# Mutating a minibinder against an SMI1/KNR4 family protein

The binder covers a surface of loops, strands and helix on an SMI1/KNR4 family protein from Eubacteriales, where aromatic, polar and charged side chains lie close together. All structures and binding effects here are predictions, not experimental findings.

Target sequence: MKSIEWKRPDKPINREDIAKVEQIFGASFPEDYVNCIQLYHGGKAKPNGVDLNGNVRVFAKLLSFLDDSFYNIVNTYINNKDRFMDGIYPFAIDPGGNYFCFDFRKDKNNPTIVFWNHEIAVNASDYDPEDLKRFSLEEAQERAMEKVCNSFSELLGMLHD

Starting binder, 63 residues: MEKSFDKLQKLQYELMKLIYSLDISDEESKKLENYAFKKSKKIDYKDAKEAMIEIYKEFKKEQ

Structure prediction before any mutation:
Amino acid sequence: MKSIEWKRPDKPINREDIAKVEQIFGASFPEDYVNCIQLYHGGKAKPNGVDLNGNVRVFAKLLSFLDDSFYNIVNTYINNKDRFMDGIYPFAIDPGGNYFCFDFRKDKNNPTIVFWNHEIAVNASDYDPEDLKRFSLEEAQERAMEKVCNSFSELLGMLHD
Amino acid sequence: MEKSFDKLQKLQYELMKLIYSLDISDEESKKLENYAFKKSKKIDYKDAKEAMIEIYKEFKKEQ
Repeated sequence: MKSIEWKRPDKPINREDIAKVEQIFGASFPEDYVNCIQLYHGGKAKPNGVDLNGNVRVFAKLLSFLDDSFYNIVNTYINNKDRFMDGIYPFAIDPGGNYFCFDFRKDKNNPTIVFWNHEIAVNASDYDPEDLKRFSLEEAQERAMEKVCNSFSELLGMLHD
Repeated sequence: MEKSFDKLQKLQYELMKLIYSLDISDEESKKLENYAFKKSKKIDYKDAKEAMIEIYKEFKKEQ
């Protein structure tokens, strides 16, 4: 097992702080993530490389539960909500402004991990029927996502230099 | 219409891009992130890249 150094995390939080975000999302976060973020939310991962479909993506930083953080998890979700499919919630950011997200659509207790690309993501107002006649809005939003793995713990095990 | 929606994500992107491209230390990047958060809430801007460059220049002057 590779050890992850979490650099410069925000101040520790408790389960009550986490539950408030769960209420806003309407989802229950997996325990491996909850255990990590209590100490390390807002932290930068080292190592931070993720192999994904022949590319190396960067797991730059966990989103923060602090209201006054530039990388606040609720603000990040709300600002992108109309581009996310239902059941998709961001928890980490890459250097390009893309997000690692939990995907609860298949299993509300055991979400998988997807990588969400902001350059591909669309909302209803971006949807051009002529260009997307072959795609529904849901299919177009699905194209913005790539499956990474089956759990937060698995994701951390994938990180490399 | 979508200005507030795009602002936060574009600012997150431009700040992260700036930190990585300039190889800013973890300690300095934390200070810059806090500084940028406060400044970005008070600034009306058209271009997130230019706004972040200006914020960074002001940050460096105050160091």

Each step mutates the parent sequence, meaning the best design so far.

## Step 1: F5T and E27W

Binder Phe5 rests against target Asn79, and binder Glu27 forms a salt bridge with target Arg8. Here's what the mutations do to this binder: they leave predicted affinity about the same, so the parent stays. Thr5 and Trp27 touch the same partners without the salt bridge, which may therefore be dispensable.

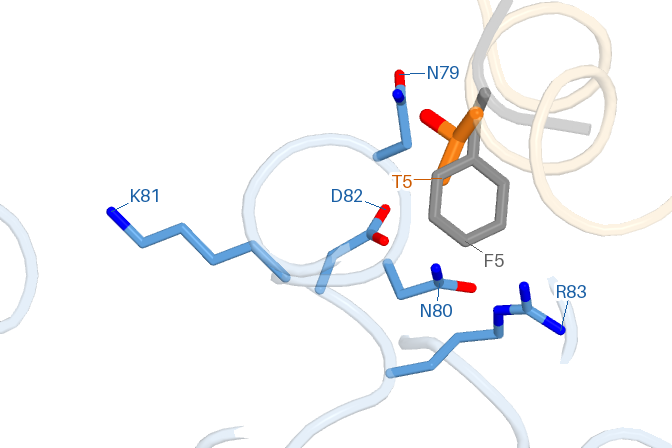
F5T near target Asn79 and Arg83, with the old side chain gray, the new one orange and target residues blue. These views use one predicted model apiece and draw its polar contacts as dashes; the text goes by what most predictions agree on, which may be fewer bonds.

## Step 2: Q12N and Y20M

Binder Gln12 hydrogen-bonds to the target's Phe70 backbone, Thr76 and Tyr99, while binder Tyr20 lies against target Pro95. Predicted binding with this pair worsens, and it is dropped. No reliable binding geometry emerges, possibly because the shorter Asn12 cannot reach glutamine's partners.

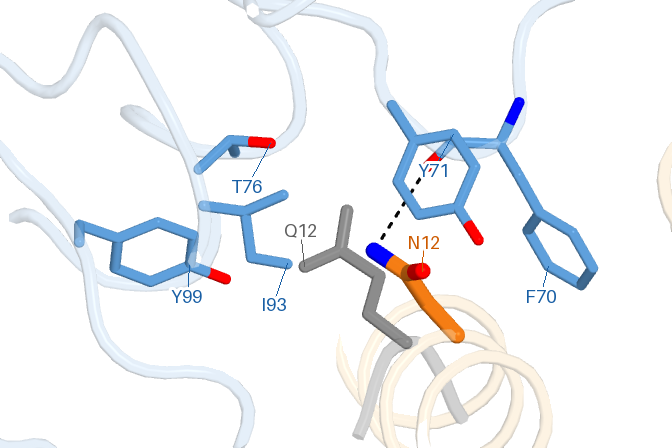
Q12N among target Phe70, Thr76 and Tyr99.

## Step 3: Y13A

Binder Tyr13 leans on target Gly96. Per the model, Y13A probably boosts affinity, and it joins the parent sequence. Ala13 only grazes the target's Pro95 to Gly97 stretch, suggesting that the ring is unnecessary, though the contacts do not explain the gain.

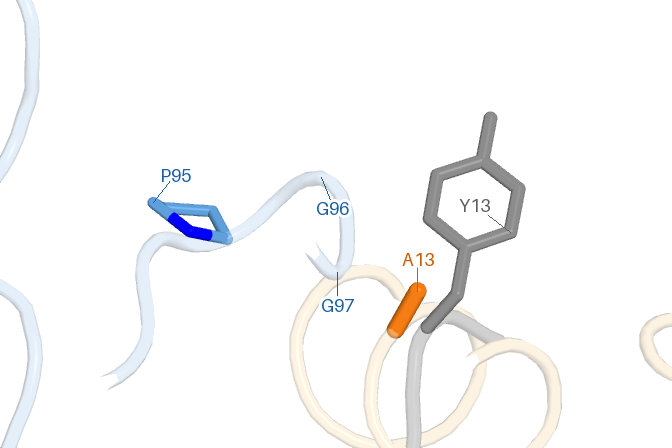
Y13A beside target Pro95, Gly96 and Gly97.

## Step 4: E2D, Q9Y and K30Y

Binder Glu2 has no steady partner. Gln9 hydrogen-bonds to the target's Gly97 backbone and His118, and Lys30 engages the target's Arg8 backbone and Asp10. The computed verdict is destabilizing for binding, so the parent stands. Tyr9 meets target Asn79 and Tyr30 meets target Arg8, while Asp2 stays unengaged. Ring packing may not repay the lost polar bonds.

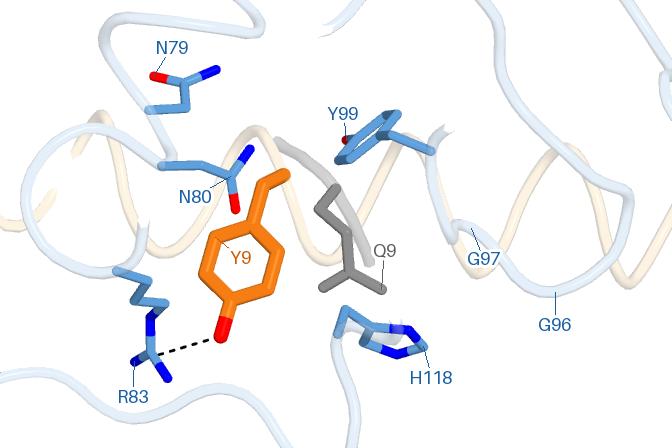
Q9Y with target Asn79, Gly97 and His118.

## Step 5: F5K, Q9A and F37L

In this parent, Phe5 lacks steady contact, Gln9 bonds to target Gly97 and His118, and Phe37 covers target Asp68, Ser69 and Phe70. When these mutations enter the parent sequence, predicted binding improves, and all are kept. Lys5 reaches target Ile78, Ala9 sits against target Asn79, and Leu37 covers the same loop. Binder Leu15 and Met16 gain contacts with target Tyr71, so the first helix may sit better, but no single mutation can be credited.

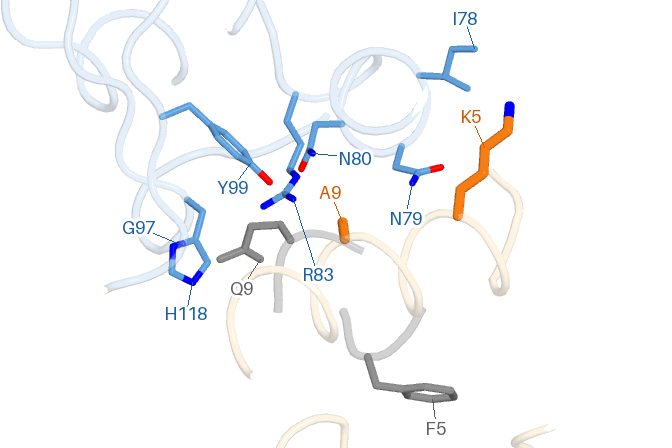
Q9A and F5K near target Ile78, Asn79 and His118.

## Step 6: Q12N and K17E

Binder Gln12 bonds to target Phe70, Thr76 and Tyr99, and binder Lys17 pairs with target Glu119. These mutations lower predicted affinity and are discarded. Asn12 still touches target Phe70 and Tyr71 but loses glutamine's hydrogen bonds. Glu17 keeps a backbone bond to target Pro95 but loses the salt bridge. Shorter reach and reversed charge could both contribute.

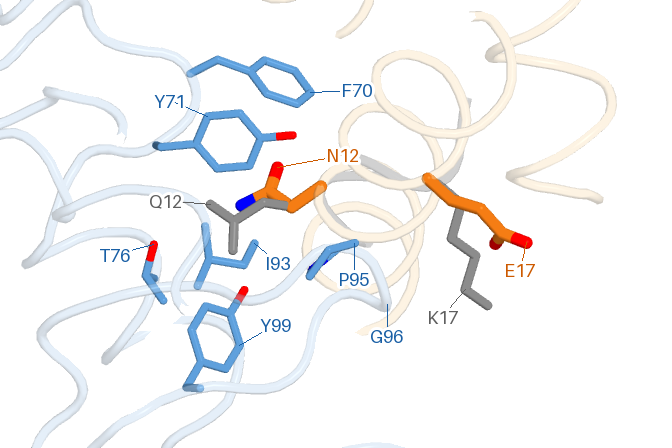
Q12N and K17E with target Phe70, Tyr71 and Pro95.

## Step 7: K30E and L37F

Binder Lys30 pairs with target Asp10, and Leu37 lies on the target's Asp68 to Phe70 loop. Modelled binding worsens, leaving the parent in place. Glu30 pairs with target Arg8 instead, and Phe37 covers the same loop. The contacts with target Tyr71 gained in step 5 disappear, which may explain the decline.

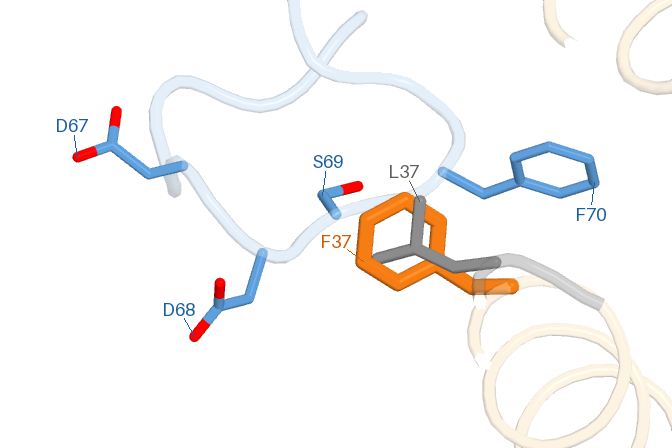
L37F against target Asp68, Ser69 and Phe70.

## Step 8: A9L and K17S

Binder Ala9 touches target Asn79, while Lys17 contacts target Pro95, Gly96 and Glu119. Per the model, this pair probably lowers affinity sharply, and it is rejected. The binder cannot be placed reliably. Leucine may crowd the helix, and serine cannot form a salt bridge.

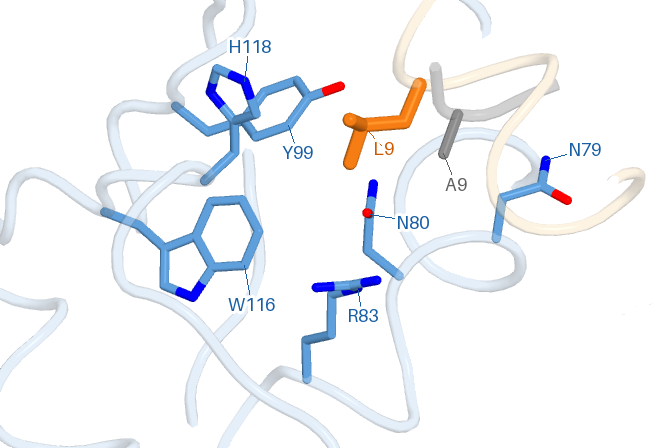
A9L near target Asn79, Tyr99 and His118.

## Step 9: K5R, Q12H and K17L

Binder Lys5 touches target Ile78, Gln12 bonds to target Phe70, Thr76 and Tyr99, and Lys17 pairs with target Glu119. The predicted verdict is strongly destabilizing for binding, so none is kept. Arg5 finds a salt bridge with target Asp82, but Leu17 loses one, and His12 gives up target Thr76 and Ile93. The new charge pair apparently cannot offset the losses.

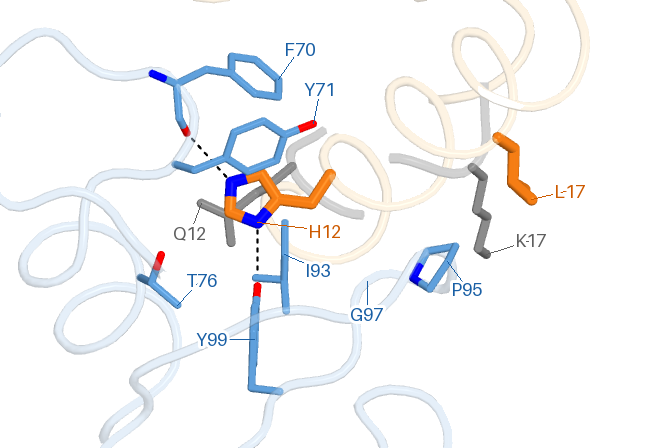
Q12H and K17L with target Phe70, Pro95 and Tyr99.

## Step 10: M16Q, K17E and N34D

Binder Met16 nestles among target Lys61, Tyr71, Ile93 and Pro95. Lys17 pairs with target Glu119, and binder Asn34 has no steady partner. With these mutations introduced, predicted binding is greatly weakened, and the parent stays. No dependable complex results. Plausible causes are a polar amide in a greasy site and an acid facing target Glu119.

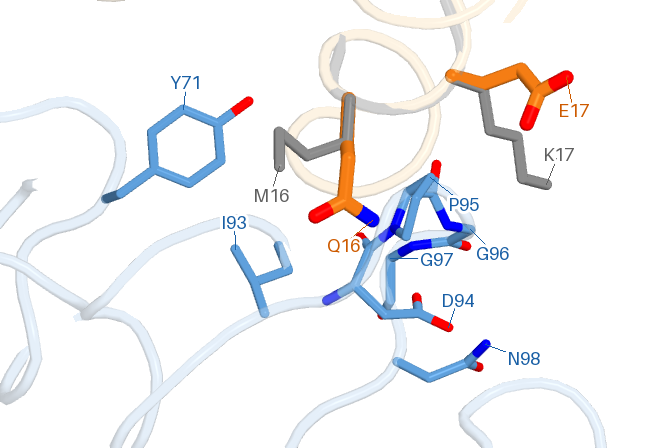
M16Q and K17E laid onto the parent's pose, near target Tyr71, Ile93 and Pro95.

## Step 11: L15F and E33Y

Binder Leu15 contacts target Phe70 and Tyr71, and binder Glu33 forms a salt bridge with target Lys61. These mutations cut predicted affinity steeply and are dropped. The binder's position becomes uncertain. The added rings may overcrowd the target's aromatic loop, and tyrosine lacks glutamate's charge.

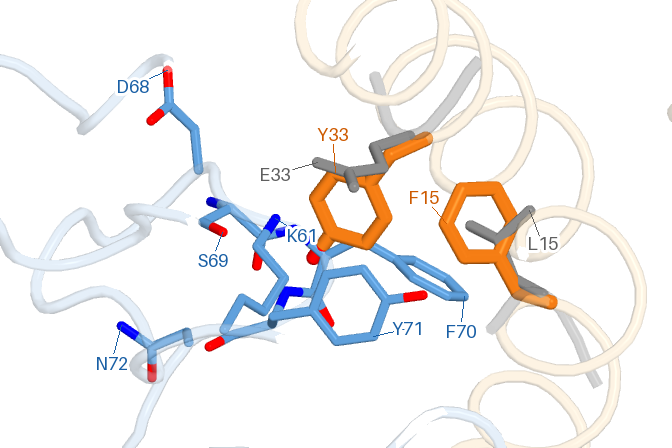
E33Y and L15F laid onto the parent's pose, beside target Lys61, Phe70 and Tyr71.

## Step 12: K3L and L8Q

Binder Lys3 has no steady contact, and Leu8 just brushes target Asn79. Predicted binding improves, and both mutations carry forward. Leu3 remains unengaged, while Gln8 settles against target Asn79. An amide may suit that polar neighbor, though its effect is not isolated.

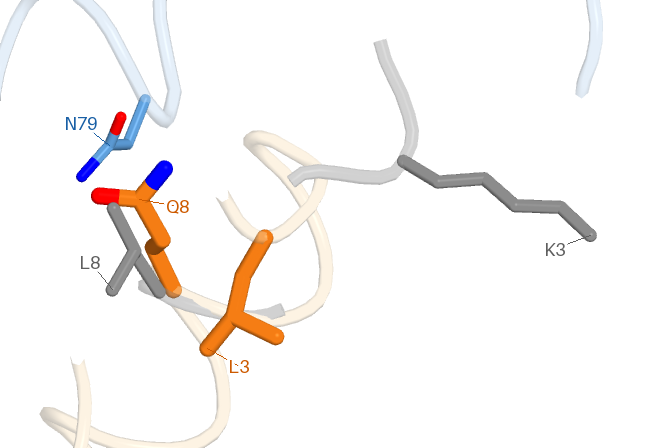
L8Q and K3L with target Asn79.

## Step 13: K5F, L11D and K30N

Binder Lys5 lies along target Ile78 and Asn79, Leu11 skims target Phe70, and Lys30 engages target Arg8 and Asp10. Per the model, affinity probably falls a long way, so the parent stands. No trustworthy placement emerges. An acid beside an aromatic ring and the loss of Lys30's salt bridge are possible causes.

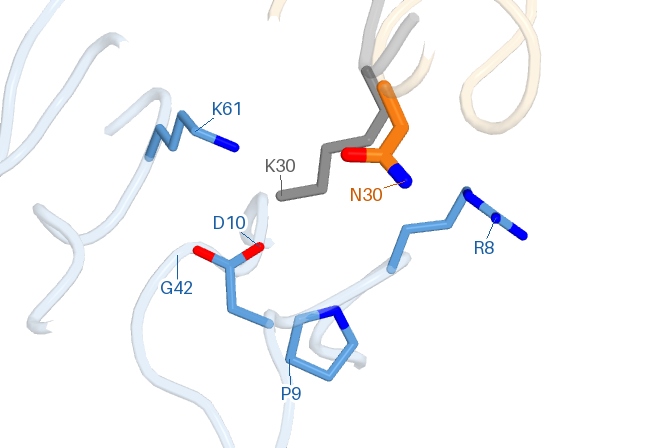
K30N near target Arg8, Asp10 and Lys61.

## Step 14: Q12G and Y20F

Binder Gln12 bonds to target Phe70, Thr76 and Tyr99, and Tyr20 rests on target Ala60 and Pro95. The computed verdict is heavily destabilizing for binding, and the pair is discarded. Gly12 hardly reaches the target, whereas Phe20 keeps its partners and adds target Val58. Glycine is the likelier culprit, since it has no side chain and tends to loosen helices.

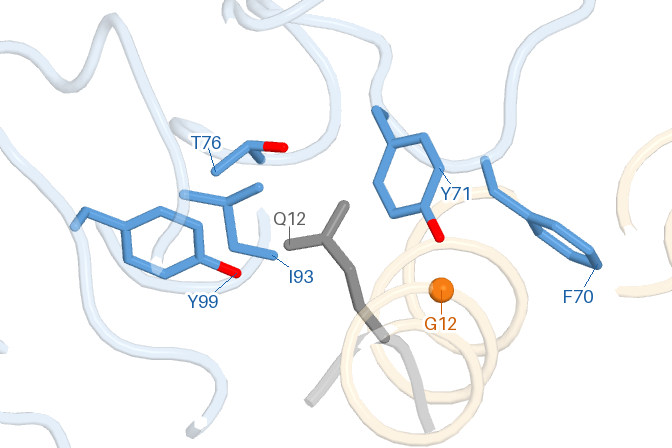
Q12G among target Phe70, Tyr71 and Tyr99.

## Step 15: L11K and Q12R

Binder Leu11 grazes target Phe70, whose backbone bonds to binder Gln12. When both mutations enter the parent sequence, modelled binding is much weaker, and neither is kept. The binder sits differently, and neither new side chain makes steady contact. Long cationic residues seem ill suited to this uncharged patch.

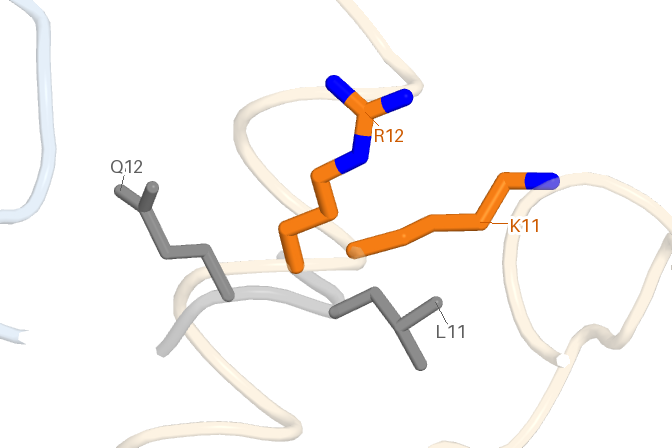
Q12R and L11K, with the old binder laid onto the new pose and no target residue close enough to draw.

## Step 16: A13Y

Binder Ala13 touches target Gly97. Restoring tyrosine leaves predicted affinity essentially unchanged, so alanine stays. Tyr13 contacts target Gly97 and His118. Set beside step 3, this suggests that the preference here depends on the surrounding sequence.

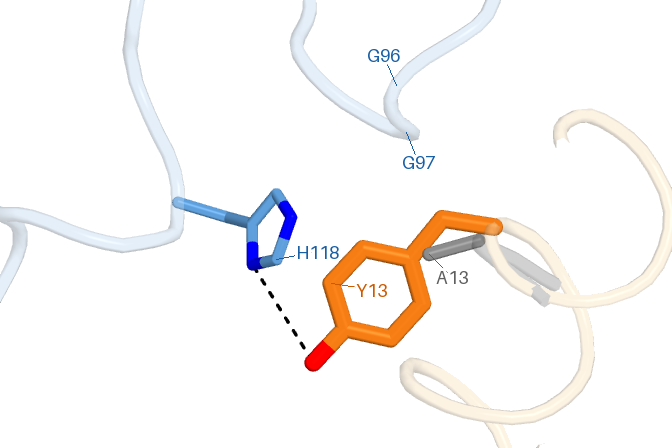
A13Y beside target Gly96, Gly97 and His118.

## Step 17: Q12S, M16I and D26Q

Binder Gln12 and Met16 both contact target Tyr71 and Ile93, and Asp26 pairs with target Lys7 and Lys44. Predicted binding worsens greatly, and the parent remains. The complex is too uncertain to read, but serine's short reach, isoleucine's branching and the lost charge could each matter.

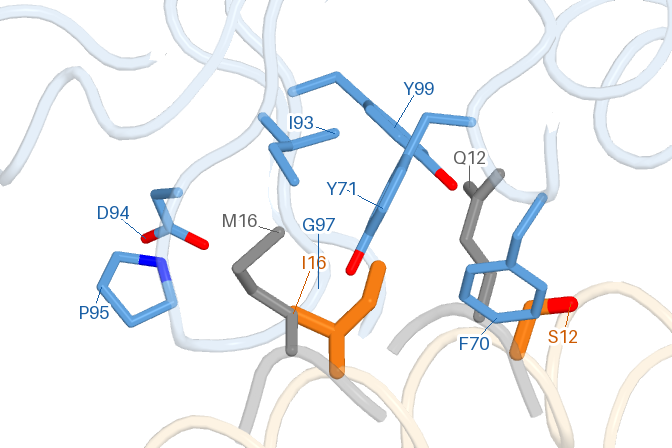
M16I and Q12S with target Phe70, Tyr71 and Ile93.

## Step 18: A13E, L15K and L37A

Binder Ala13 meets target Gly97, while binder Leu15 and Leu37 both touch target Phe70. Per the model, these mutations probably lower affinity severely, and they are rejected. No clear binding geometry remains, perhaps because the target's aromatic loop loses its hydrophobic cover.

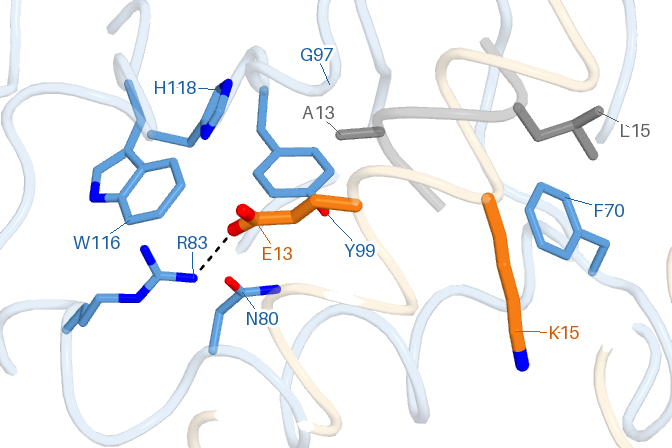
A13E and L15K near target Phe70, Gly97 and His118.

## Step 19: Y20F and S40T

Binder Tyr20 rests on target Ala60 and Pro95, and Ser40 brushes target Phe70. The predicted verdict is stabilizing for binding, and both mutations are kept. Phe20 extends its contacts to target Lys61, Tyr71 and Ile93, while Thr40 stays marginal. Binder Met16 gains target Phe70 and Tyr99, although binder Gln12 loses target Tyr71, Thr76 and Ile93. Removing the hydroxyl may let the ring settle deeper, but Y20F is never tested alone.

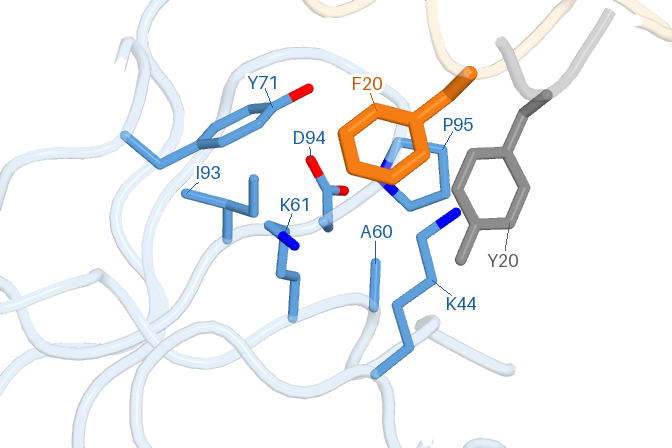
Y20F among target Ala60, Tyr71, Ile93 and Pro95.

## The resulting design

The best design carries K3L, F5K, L8Q, Q9A, Y13A, Y20F, F37L and S40T. It is predicted to bind far better than the start, with a confidently modelled interface.

Final sequence: MELSKDKQAKLQAELMKLIFSLDISDEESKKLENYALKKTKKIDYKDAKEAMIEIYKEFKKEQ

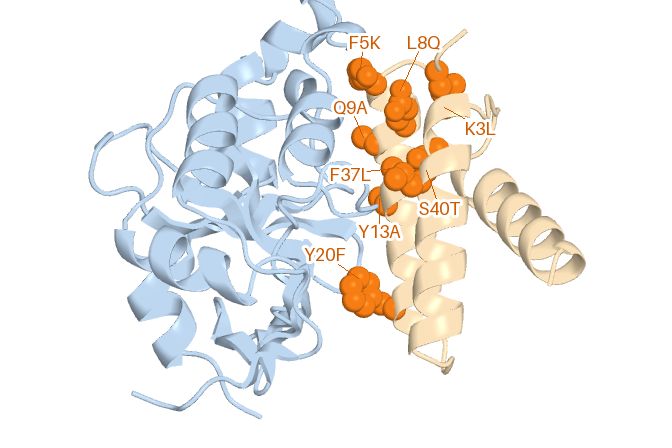
The whole final complex, with the target pale blue, the binder pale orange and side chains that differ from the start as orange spheres.

## What this target wants

The predictions favor hydrophobic cover for target Phe70, Tyr71, Ile93 and Pro95, supplied by binder Leu15, Met16, Ile19, Phe20 and Leu37. They also favor glutamine at binder position 12, bonded to the target's Phe70 backbone. Every variant replacing it fares worse, although each carries other mutations.

Around this core, the favored binder has a small residue at position 9, either alanine or tyrosine at 13, and Lys17 opposite target Glu119. Binder Asp26 pairs with target Arg8, and binder Glu33 hydrogen-bonds to target Tyr71.

Judging from combined mutations, the predictions disfavor bulk at binder position 9, charge at 11, 12 or 15, and replacing Met16, Lys17 or Lys30.